Nanobody variants against a WYL domain-containing protein

The target is a WYL domain-containing protein from Eubacteriales.

Target sequence: MKVLRKPIEAIVFFDLEGNPVPVRFRYLDDRSELITVKVDRVIKKELDKFAGNRMLKFTCQTRIGNLVKPFELRFEIDTSRWYIYKI

Starting nanobody sequence: QVQLVESGGALVQPGGSLRLSCAASGFTSSIYVTRWYRQAPGKEREWVAGIYLRSGSTSYEDSVEGRFTISRDDARNTVYLQMNSLKPEDTAVYYCAAIEPTRDFSNRYYWGQGTQVTVSS

Folding the sequences together gives this model.
């Protein structure tokens, strides 16, 4: 498991209660390739407060062929910024 | 639409240096990334180097790291590939590609026509 704090662009669905549900995201990899990842499942959502900074933590999965890969996304509530934290 | 034109390819001796240019024209403000690729005769096109235009972050294929440097001149909408310590194995047609992010995340690639680099005695 690799811990990152990498900003990402995200496509997000907001439900009727205004809760964000990430749908897909993209980032530049180590080779400057623009990688798009589908969020196939959100397993868990948690509120995390670190030094007064509120973040929603999403434990997610993506399916690549027959392989299911877990990853962690975070949404910084005060700024509306998205990050990938674990892959 | 974006057009890319590579230039600077030449015949050089082993150990020599060469600077390639990738000039972009058209609607270039949407371009995220410029990458260099190369293709030797009878081989598949392979990635060489890339630069993220917002931050200037660069990346290199292992065999060229330390010898090649990618850089940019935003005023001229041009990306450069400085190639030092050239080897016969670097002989190829060099292409630049520009990546335009799309709102649906399908993304679009633009390609130049290529410039020939030959490293030979």
């Amino acid at each position: 498991m690799k811990v990152l704090r990498k900003p990402i662009e995200a496509i997000v669905f907001f439900d009727l209660e205004g809760n964000p549900v990430p749908v897909r995201f993209r980032y530049l990899d180590d080779r400057s390739e623009l990688i798009t990842v589908k969020v196939d499942r959100v397993i868990k959502k948690e509120l995390d407060k670190f030094a007064g900074n509120r973040m929603l933590k999403f434990t997610c999965q993506t399916r690549i062929g027959n392989l299911v890969k877990p990853f962690e996304l975070r949404f910084e509530i005060d700024t509306s910024r998205w990050y990938i934290y674990k892959i | 639409q974006v057009q890319l034109v590579e230039s600077g390819g030449a015949l050089v001796q082993p150990g020599g240096s060469l600077r390639l240019s990738c000039a972009a024209s058209g609607f270039t403000s949407s371009i995220y990334v410029t990458r260099w690729y190369r293709q030797a005769p009878g081989k598949e096109r392979e990635w060489v180097a890339g630069i993220y235009l917002r931050s200037g972050s660069t990346s290199y294929e292992d065999s060229v790291e330390g010898r090649f440097t990618i850089s940019r001149d935003d005023a001229r909408n041009t990306v450069y590939l400085q190639m030092n310590s050239l080897k016969p194995e670097d002989t190829a047609v060099y292409y630049c590609a520009a990546i335009e992010p799309t709102r649906d995340f399908s993304n679009r690639y633009y390609w130049g026509q290529g410039t020939q680099v030959t490293v030979s005695s």

All structures are computed rather than measured, and each change in binding is a prediction drawn from the variant's modelled interface.

1. The starting nanobody serves as the first reference, the best design so far. This design puts aspartate in place of Ile99, a CDR3 residue that rests against the target's Leu34. The mutation is predicted to be advantageous, and the design becomes the reference. Asp99 keeps the contact and adds a hydrogen bond to the Leu34 backbone. The binder's Tyr109 now bonds to that backbone too, its Pro101 settles against Leu34, and its Arg35 shifts a hydrogen bond from the backbone of target Arg31 to that of Ser32. The gain probably comes from giving polar partners to the backbone of this target strand.

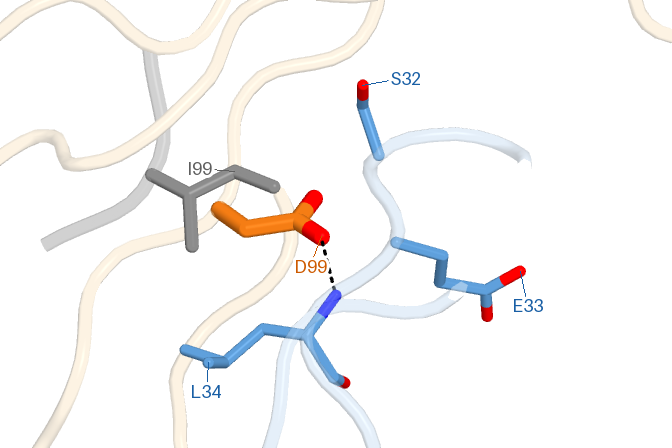
Aspartate (orange) in place of the binder's Ile99 (gray), with target Ser32, Glu33 and Leu34 in blue. These views use one predicted model apiece and draw its polar contacts as dashes; the discussion ignores those that don't recur across predictions.

2. Arginine goes in place of Tyr109 in CDR3, which hydrogen-bonds to the backbone of target Leu34. This is predicted to be severely damaging, and the tyrosine stays. The variant cannot be placed reliably on the target, so its contacts are unknown. Arginine can also donate hydrogen bonds, but its flexible, charged side chain may be a poor substitute for a hydroxyl held on a rigid ring.

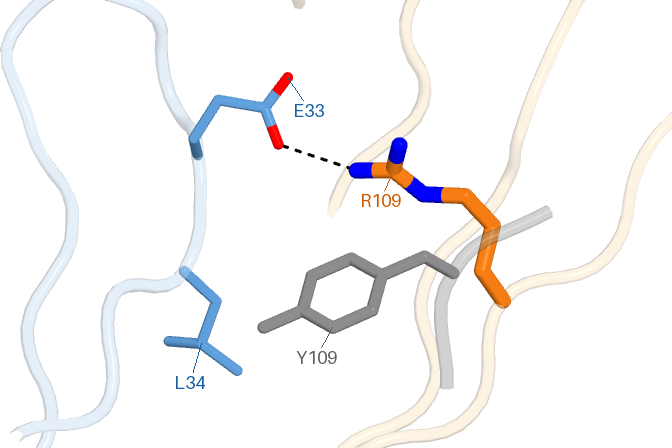
Arginine in place of the binder's Tyr109, with target Glu33 and Leu34.

3. This design has asparagine in place of Gly50, a CDR2 residue that only grazes target Ser32. The prediction is that the mutation is highly damaging, so the reference stands. No dependable binding arrangement emerges. Glycine has no side chain, and there may simply be no room for one where the nanobody approaches Ser32.

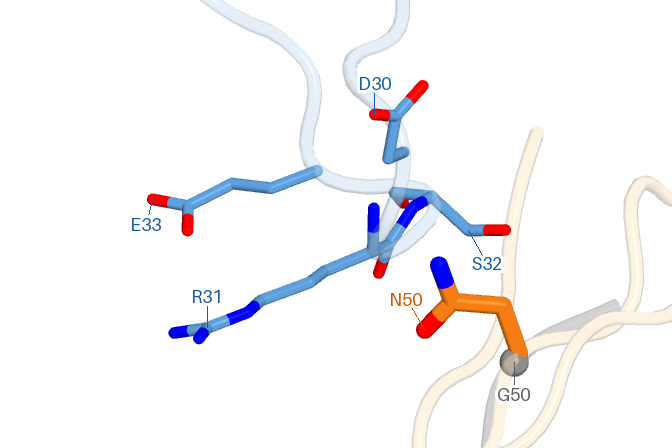
Asparagine in place of the binder's Gly50, overlaid on the reference pose, with target Asp30, Arg31, Ser32 and Glu33.

4. In CDR2, asparagine takes the place of Ser59, which forms a hydrogen bond with target Ser32. It is predicted to be tolerated, with essentially no change, and is not carried forward. Asn59 keeps that bond and adds one to the backbone of target Asp30. An extra hydrogen bond need not help, perhaps because both partners must give up bonds to water to form it.

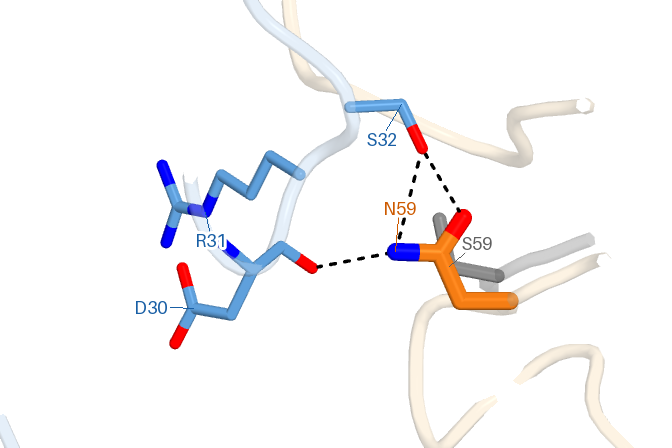
Asparagine in place of the binder's Ser59, beside target Asp30, Arg31 and Ser32.

5. Next comes glutamate in place of Pro101, the CDR3 residue whose ring lies against target Leu34. The effect is predicted to be strongly damaging, and proline is kept. The modelled complex is too uncertain to read for contacts. Proline restricts the backbone and offers a nonpolar surface, so a flexible, charged replacement could cost both loop shape and packing.

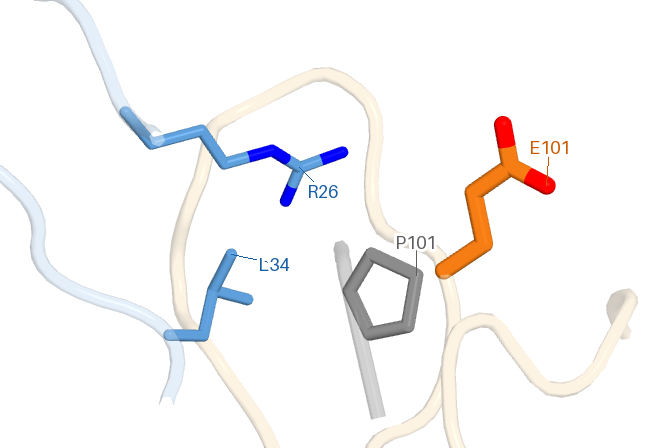
Glutamate in place of the binder's Pro101, with target Arg26 and Leu34.

6. Tyr52 in CDR2 leans on target Leu28, and this design has aspartate in its place. Predicted to be advantageous, the mutation joins Asp99 in the new reference. Asp52 still touches Leu28 and gains no new partner, so the contacts do not explain the improvement. A smaller side chain may fit more easily, or the negative charge may suit a target surface that carries several arginines.

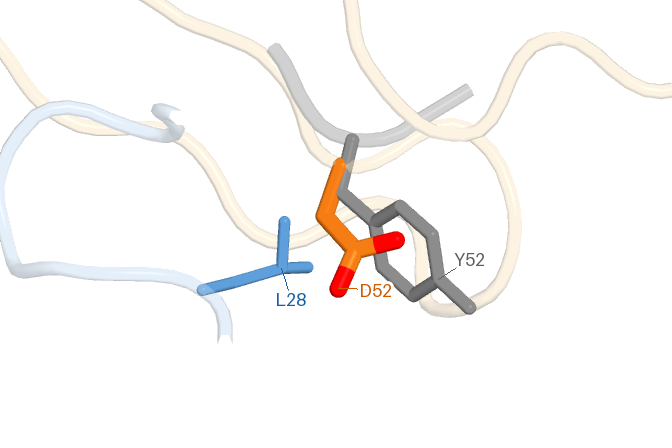
Aspartate in place of the binder's Tyr52, next to target Leu28.

7. Here serine stands in place of Asn107, a CDR3 residue that hydrogen-bonds to target Arg26 and Thr36 while lying against Leu34. The substitution is predicted to be very damaging, and the reference is unchanged. The variant has no trustworthy modelled position on the target. An asparagine amide can donate and accept hydrogen bonds through separate atoms, and serine's short hydroxyl side chain probably cannot span the same partners.

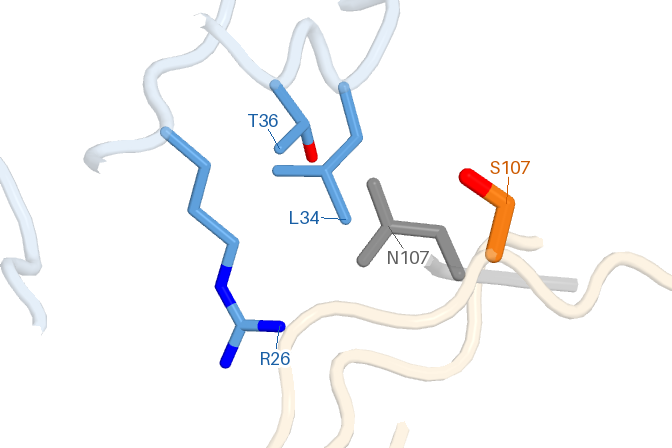
Serine in place of the binder's Asn107, with target Arg26, Leu34 and Thr36.

8. Threonine is tried in place of the binder's Asp99, which touches target Leu34 and bonds to its backbone. This mutation is predicted to be damaging, so aspartate remains. Thr99 keeps the packing but not the hydrogen bond. Also lost are the bonds from the binder's Arg35 and Tyr109 to the target backbone and the contact of its Pro101 with Leu34. These interactions arrived with Asp99, which suggests that aspartate helps to organize its neighbours.

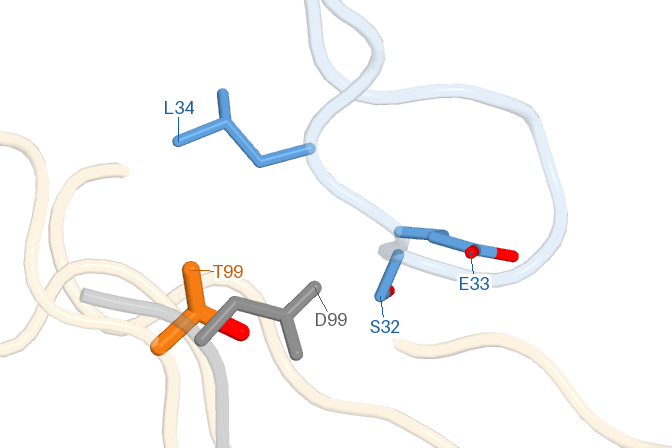
Threonine in place of the binder's Asp99, with target Ser32, Glu33 and Leu34.

9. This design carries arginine in place of Glu100, a CDR3 residue in only marginal contact with target Leu34. Reversing the charge is predicted to be severely damaging, and the design is set aside. No reliable complex is obtained, and so faint an original contact does not account for the result. Glu100 may matter indirectly, through the shape or overall charge of the loop.

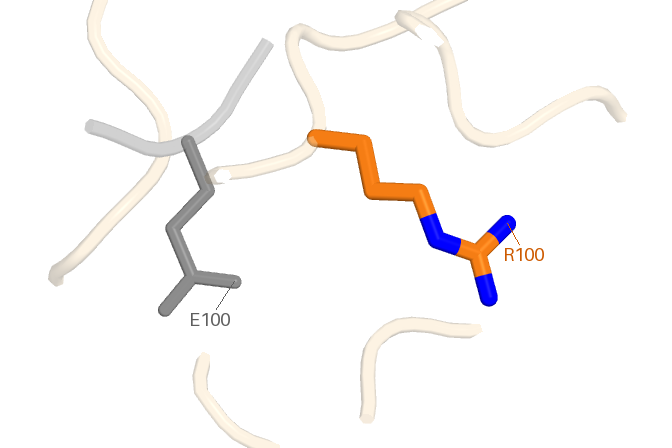
Arginine in place of the binder's Glu100, overlaid on the reference pose, with no target residue near enough to be drawn.

10. Arginine now goes in place of the binder's Pro101, which sits against target Leu34. The design is dropped because the mutation is predicted to be highly damaging. Arg101 forms a salt bridge with target Glu9 but also comes close to the positive charge of target Arg26. Elsewhere in the binder, Arg54 pairs with Glu9, Tyr37 bonds to target Glu33, Tyr32 leaves Glu9 for target Leu28, and Asp99 loses its bond to the Leu34 backbone. Repulsion and the loss of the proline and that bond plausibly outweigh the new salt bridges.

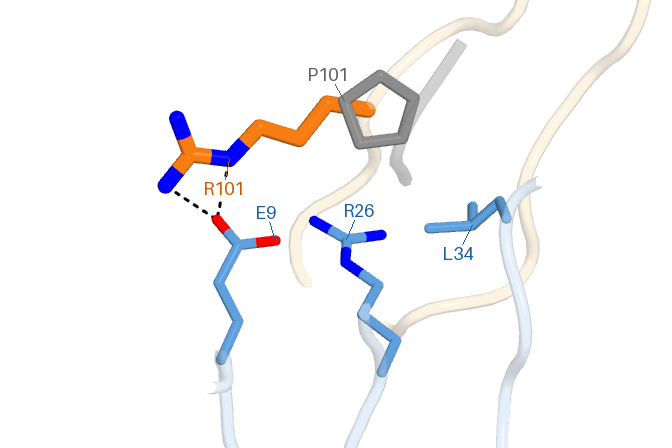
Arginine in place of the binder's Pro101, with target Glu9, Arg26 and Leu34.

11. The binder's Asn107 links target Arg26 and Thr36 by hydrogen bonds and touches Leu34. Proline in its place is predicted to be strongly damaging, and asparagine is retained. Pro107 makes no lasting contact with the target. Although the binder's Tyr37 gains a bond to target Glu33, its Phe105 and Tyr109 lose theirs to Thr36 and Leu34, and its Tyr32 no longer rests on target Glu9. Proline removes the side-chain amide and probably distorts the surrounding loop as well.

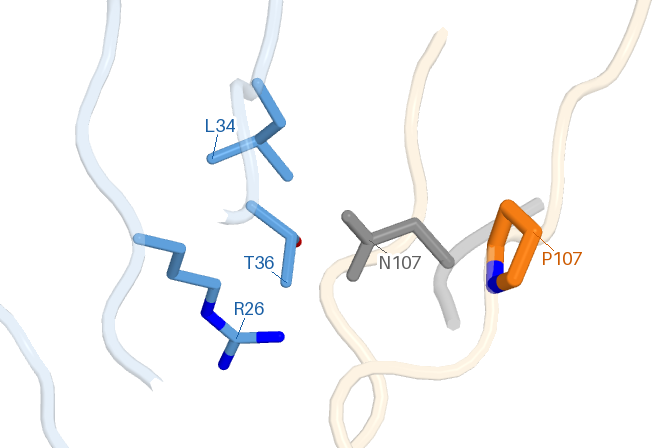
Proline in place of the binder's Asn107, with target Arg26, Leu34 and Thr36.

12. Alanine in place of the binder's Pro101 puts a methyl group where the ring meets target Leu34. It is predicted to be very damaging, leaving the reference as it is. Ala101 only brushes target Arg26 and Leu34. The binder's Arg54 gains a salt bridge to target Glu9, but its Ser59, Phe105 and Tyr109 lose their hydrogen bonds to target Asp30, Thr36 and Leu34. Since acidic, basic and small neutral replacements all fare badly, the likely common cause is the loss of proline's rigid ring.

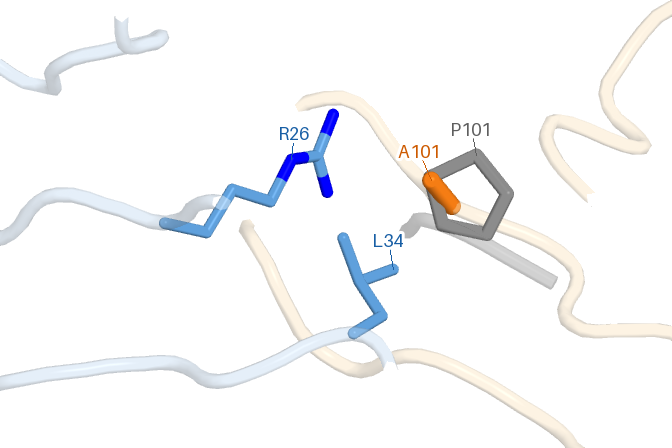
Alanine in place of the binder's Pro101, with target Arg26 and Leu34.

13. This design puts threonine in place of the binder's Ser59, which in the current reference bonds to the backbone of target Asp30. The change is predicted to be neutral, and serine stays. Thr59 bonds to target Ser32 instead. With serine, asparagine and threonine performing alike, the position seems to accept various small polar side chains, whichever nearby partner they reach.

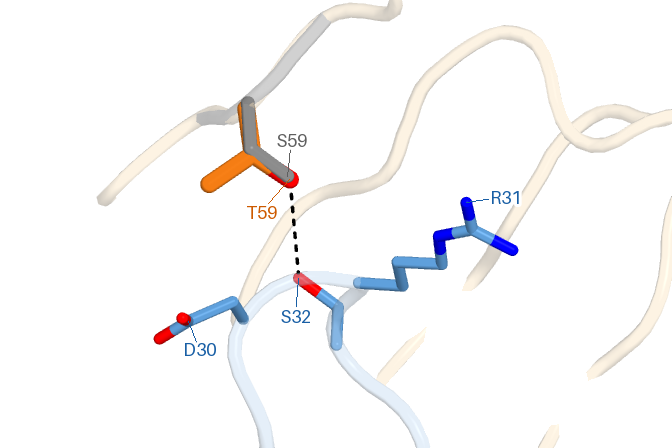
Threonine in place of the binder's Ser59, beside target Asp30, Arg31 and Ser32.

14. In CDR1, arginine takes the place of Tyr32, which hydrogen-bonds to target Glu9 and lies against both Glu9 and Leu34. The exchange is predicted to be advantageous, and the reference now carries Arg32 along with Asp52 and Asp99. Arg32 rests against target Leu28, with no modelled salt bridge to Glu9. Its long aliphatic stem may suit the leucine, though the contacts alone do not show why this trade is favorable.

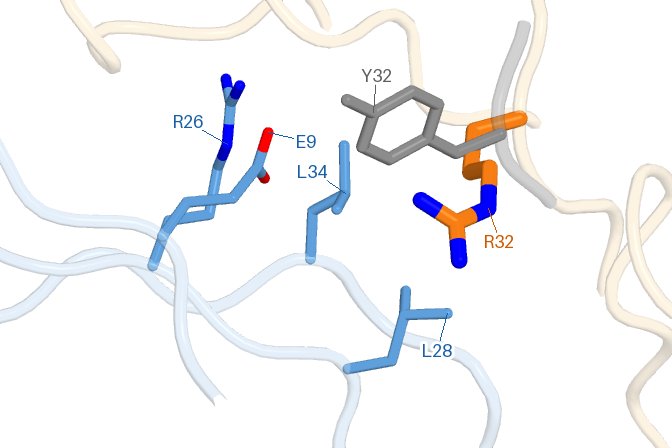
Arginine in place of the binder's Tyr32, with target Glu9, Arg26, Leu28 and Leu34.

15. Tyrosine is tested in place of the binder's Asn107, which still bonds to target Arg26 and Thr36 and contacts Leu34. This is predicted to be severely damaging and is not kept. The variant's placement on the target is too uncertain to interpret, but the ring may be too bulky to fit while making those bonds. Taken with serine and proline, the result points to a need for asparagine's particular size and hydrogen-bonding pattern.

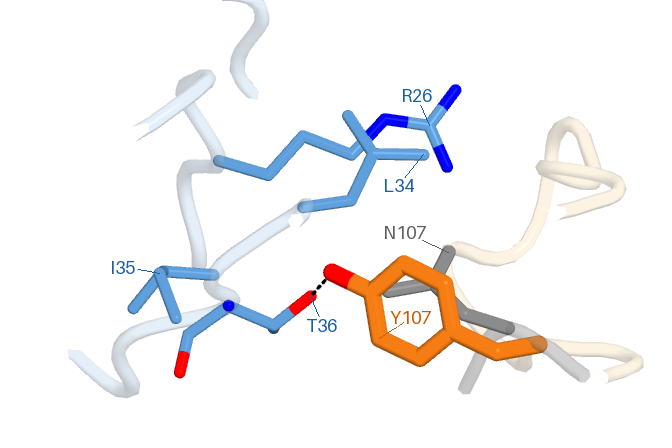
Tyrosine in place of the binder's Asn107, with target Arg26, Leu34, Ile35 and Thr36.

16. Ile51 in CDR2 makes only glancing contact with target Ser32. Phenylalanine in its place is predicted to be tolerated, with no clear gain or loss, so the reference keeps isoleucine. Phe51 touches Ser32 just as lightly. Both side chains are hydrophobic, and neither appears to contribute much to the interface.

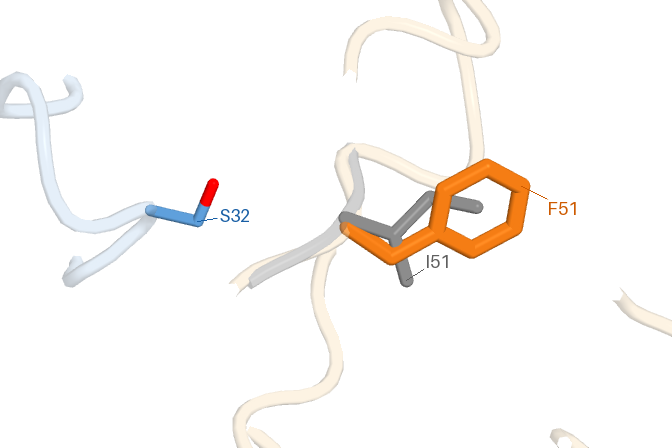
Phenylalanine in place of the binder's Ile51, near target Ser32.

17. Asparagine goes in place of the binder's Asp99, which lies against target Leu34 and hydrogen-bonds to its backbone. The mutation is predicted to be damaging, and the reference holds. Asn99 preserves the packing but loses the bond. Because the two side chains are nearly the same shape, the carboxylate, a stronger hydrogen-bond acceptor, is probably what sets aspartate apart from asparagine, as well as from threonine and isoleucine.

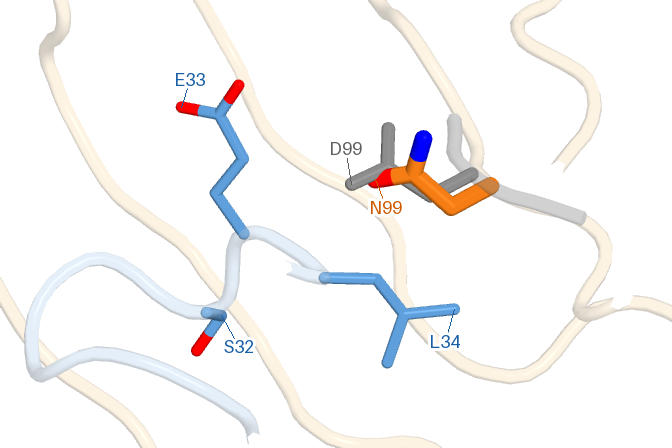
Asparagine in place of the binder's Asp99, with target Ser32, Glu33 and Leu34.

The best design overall is design 14, with arginine in place of Tyr32 and aspartate in place of both Tyr52 and Ile99. Together these mutations are predicted to be strongly advantageous relative to the starting nanobody, although confidence in the modelled interface is only moderate.

Final nanobody sequence: QVQLVESGGALVQPGGSLRLSCAASGFTSSIRVTRWYRQAPGKEREWVAGIDLRSGSTSYEDSVEGRFTISRDDARNTVYLQMNSLKPEDTAVYYCAADEPTRDFSNRYYWGQGTQVTVSS

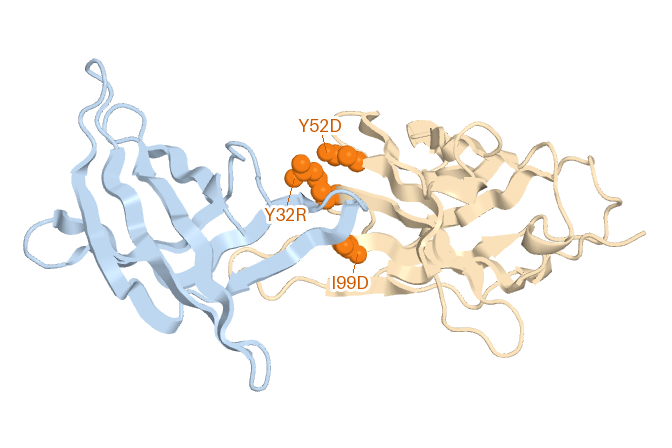
The whole final complex, with the target in pale blue, the binder in pale orange and the side chains that differ from the start as orange spheres.

The predictions favor a binder whose CDR3 meets the target's strands with both packing and backbone hydrogen bonds, especially around target Leu34. That means aspartate at binder position 99 and tyrosine at 109 to bond to the Leu34 backbone, proline at 101 to rest against Leu34, and asparagine at 107 to link target Arg26 and Thr36. The binder's Phe105 covers a broad patch formed by target Glu9 to Ile11, Arg24 to Arg26 and Thr36, while the backbones of its Thr102, Asp104 and Phe105 bond to target Arg26, Arg24 and Thr36, respectively. No design varies these last three positions, so their importance is inferred from the structure alone.

Beside this core, target Leu28 is met by the binder's Arg32, Val33 and Asp52, with arginine and aspartate favored over tyrosine at their respective positions. The binder's Arg35, Trp47 and Ser59 bond to the target backbone from Asp30 to Ser32. There is some freedom here, as binder position 59 accepts other small polar residues and position 51 accepts phenylalanine.

The predictions argue against replacing the binder's Asp99, Pro101 or Asn107, against asparagine at Gly50, and against arginine at Glu100 or Tyr109. They favor preserving the CDR3 hydrogen bonds along the target strand over gaining salt bridges at their expense.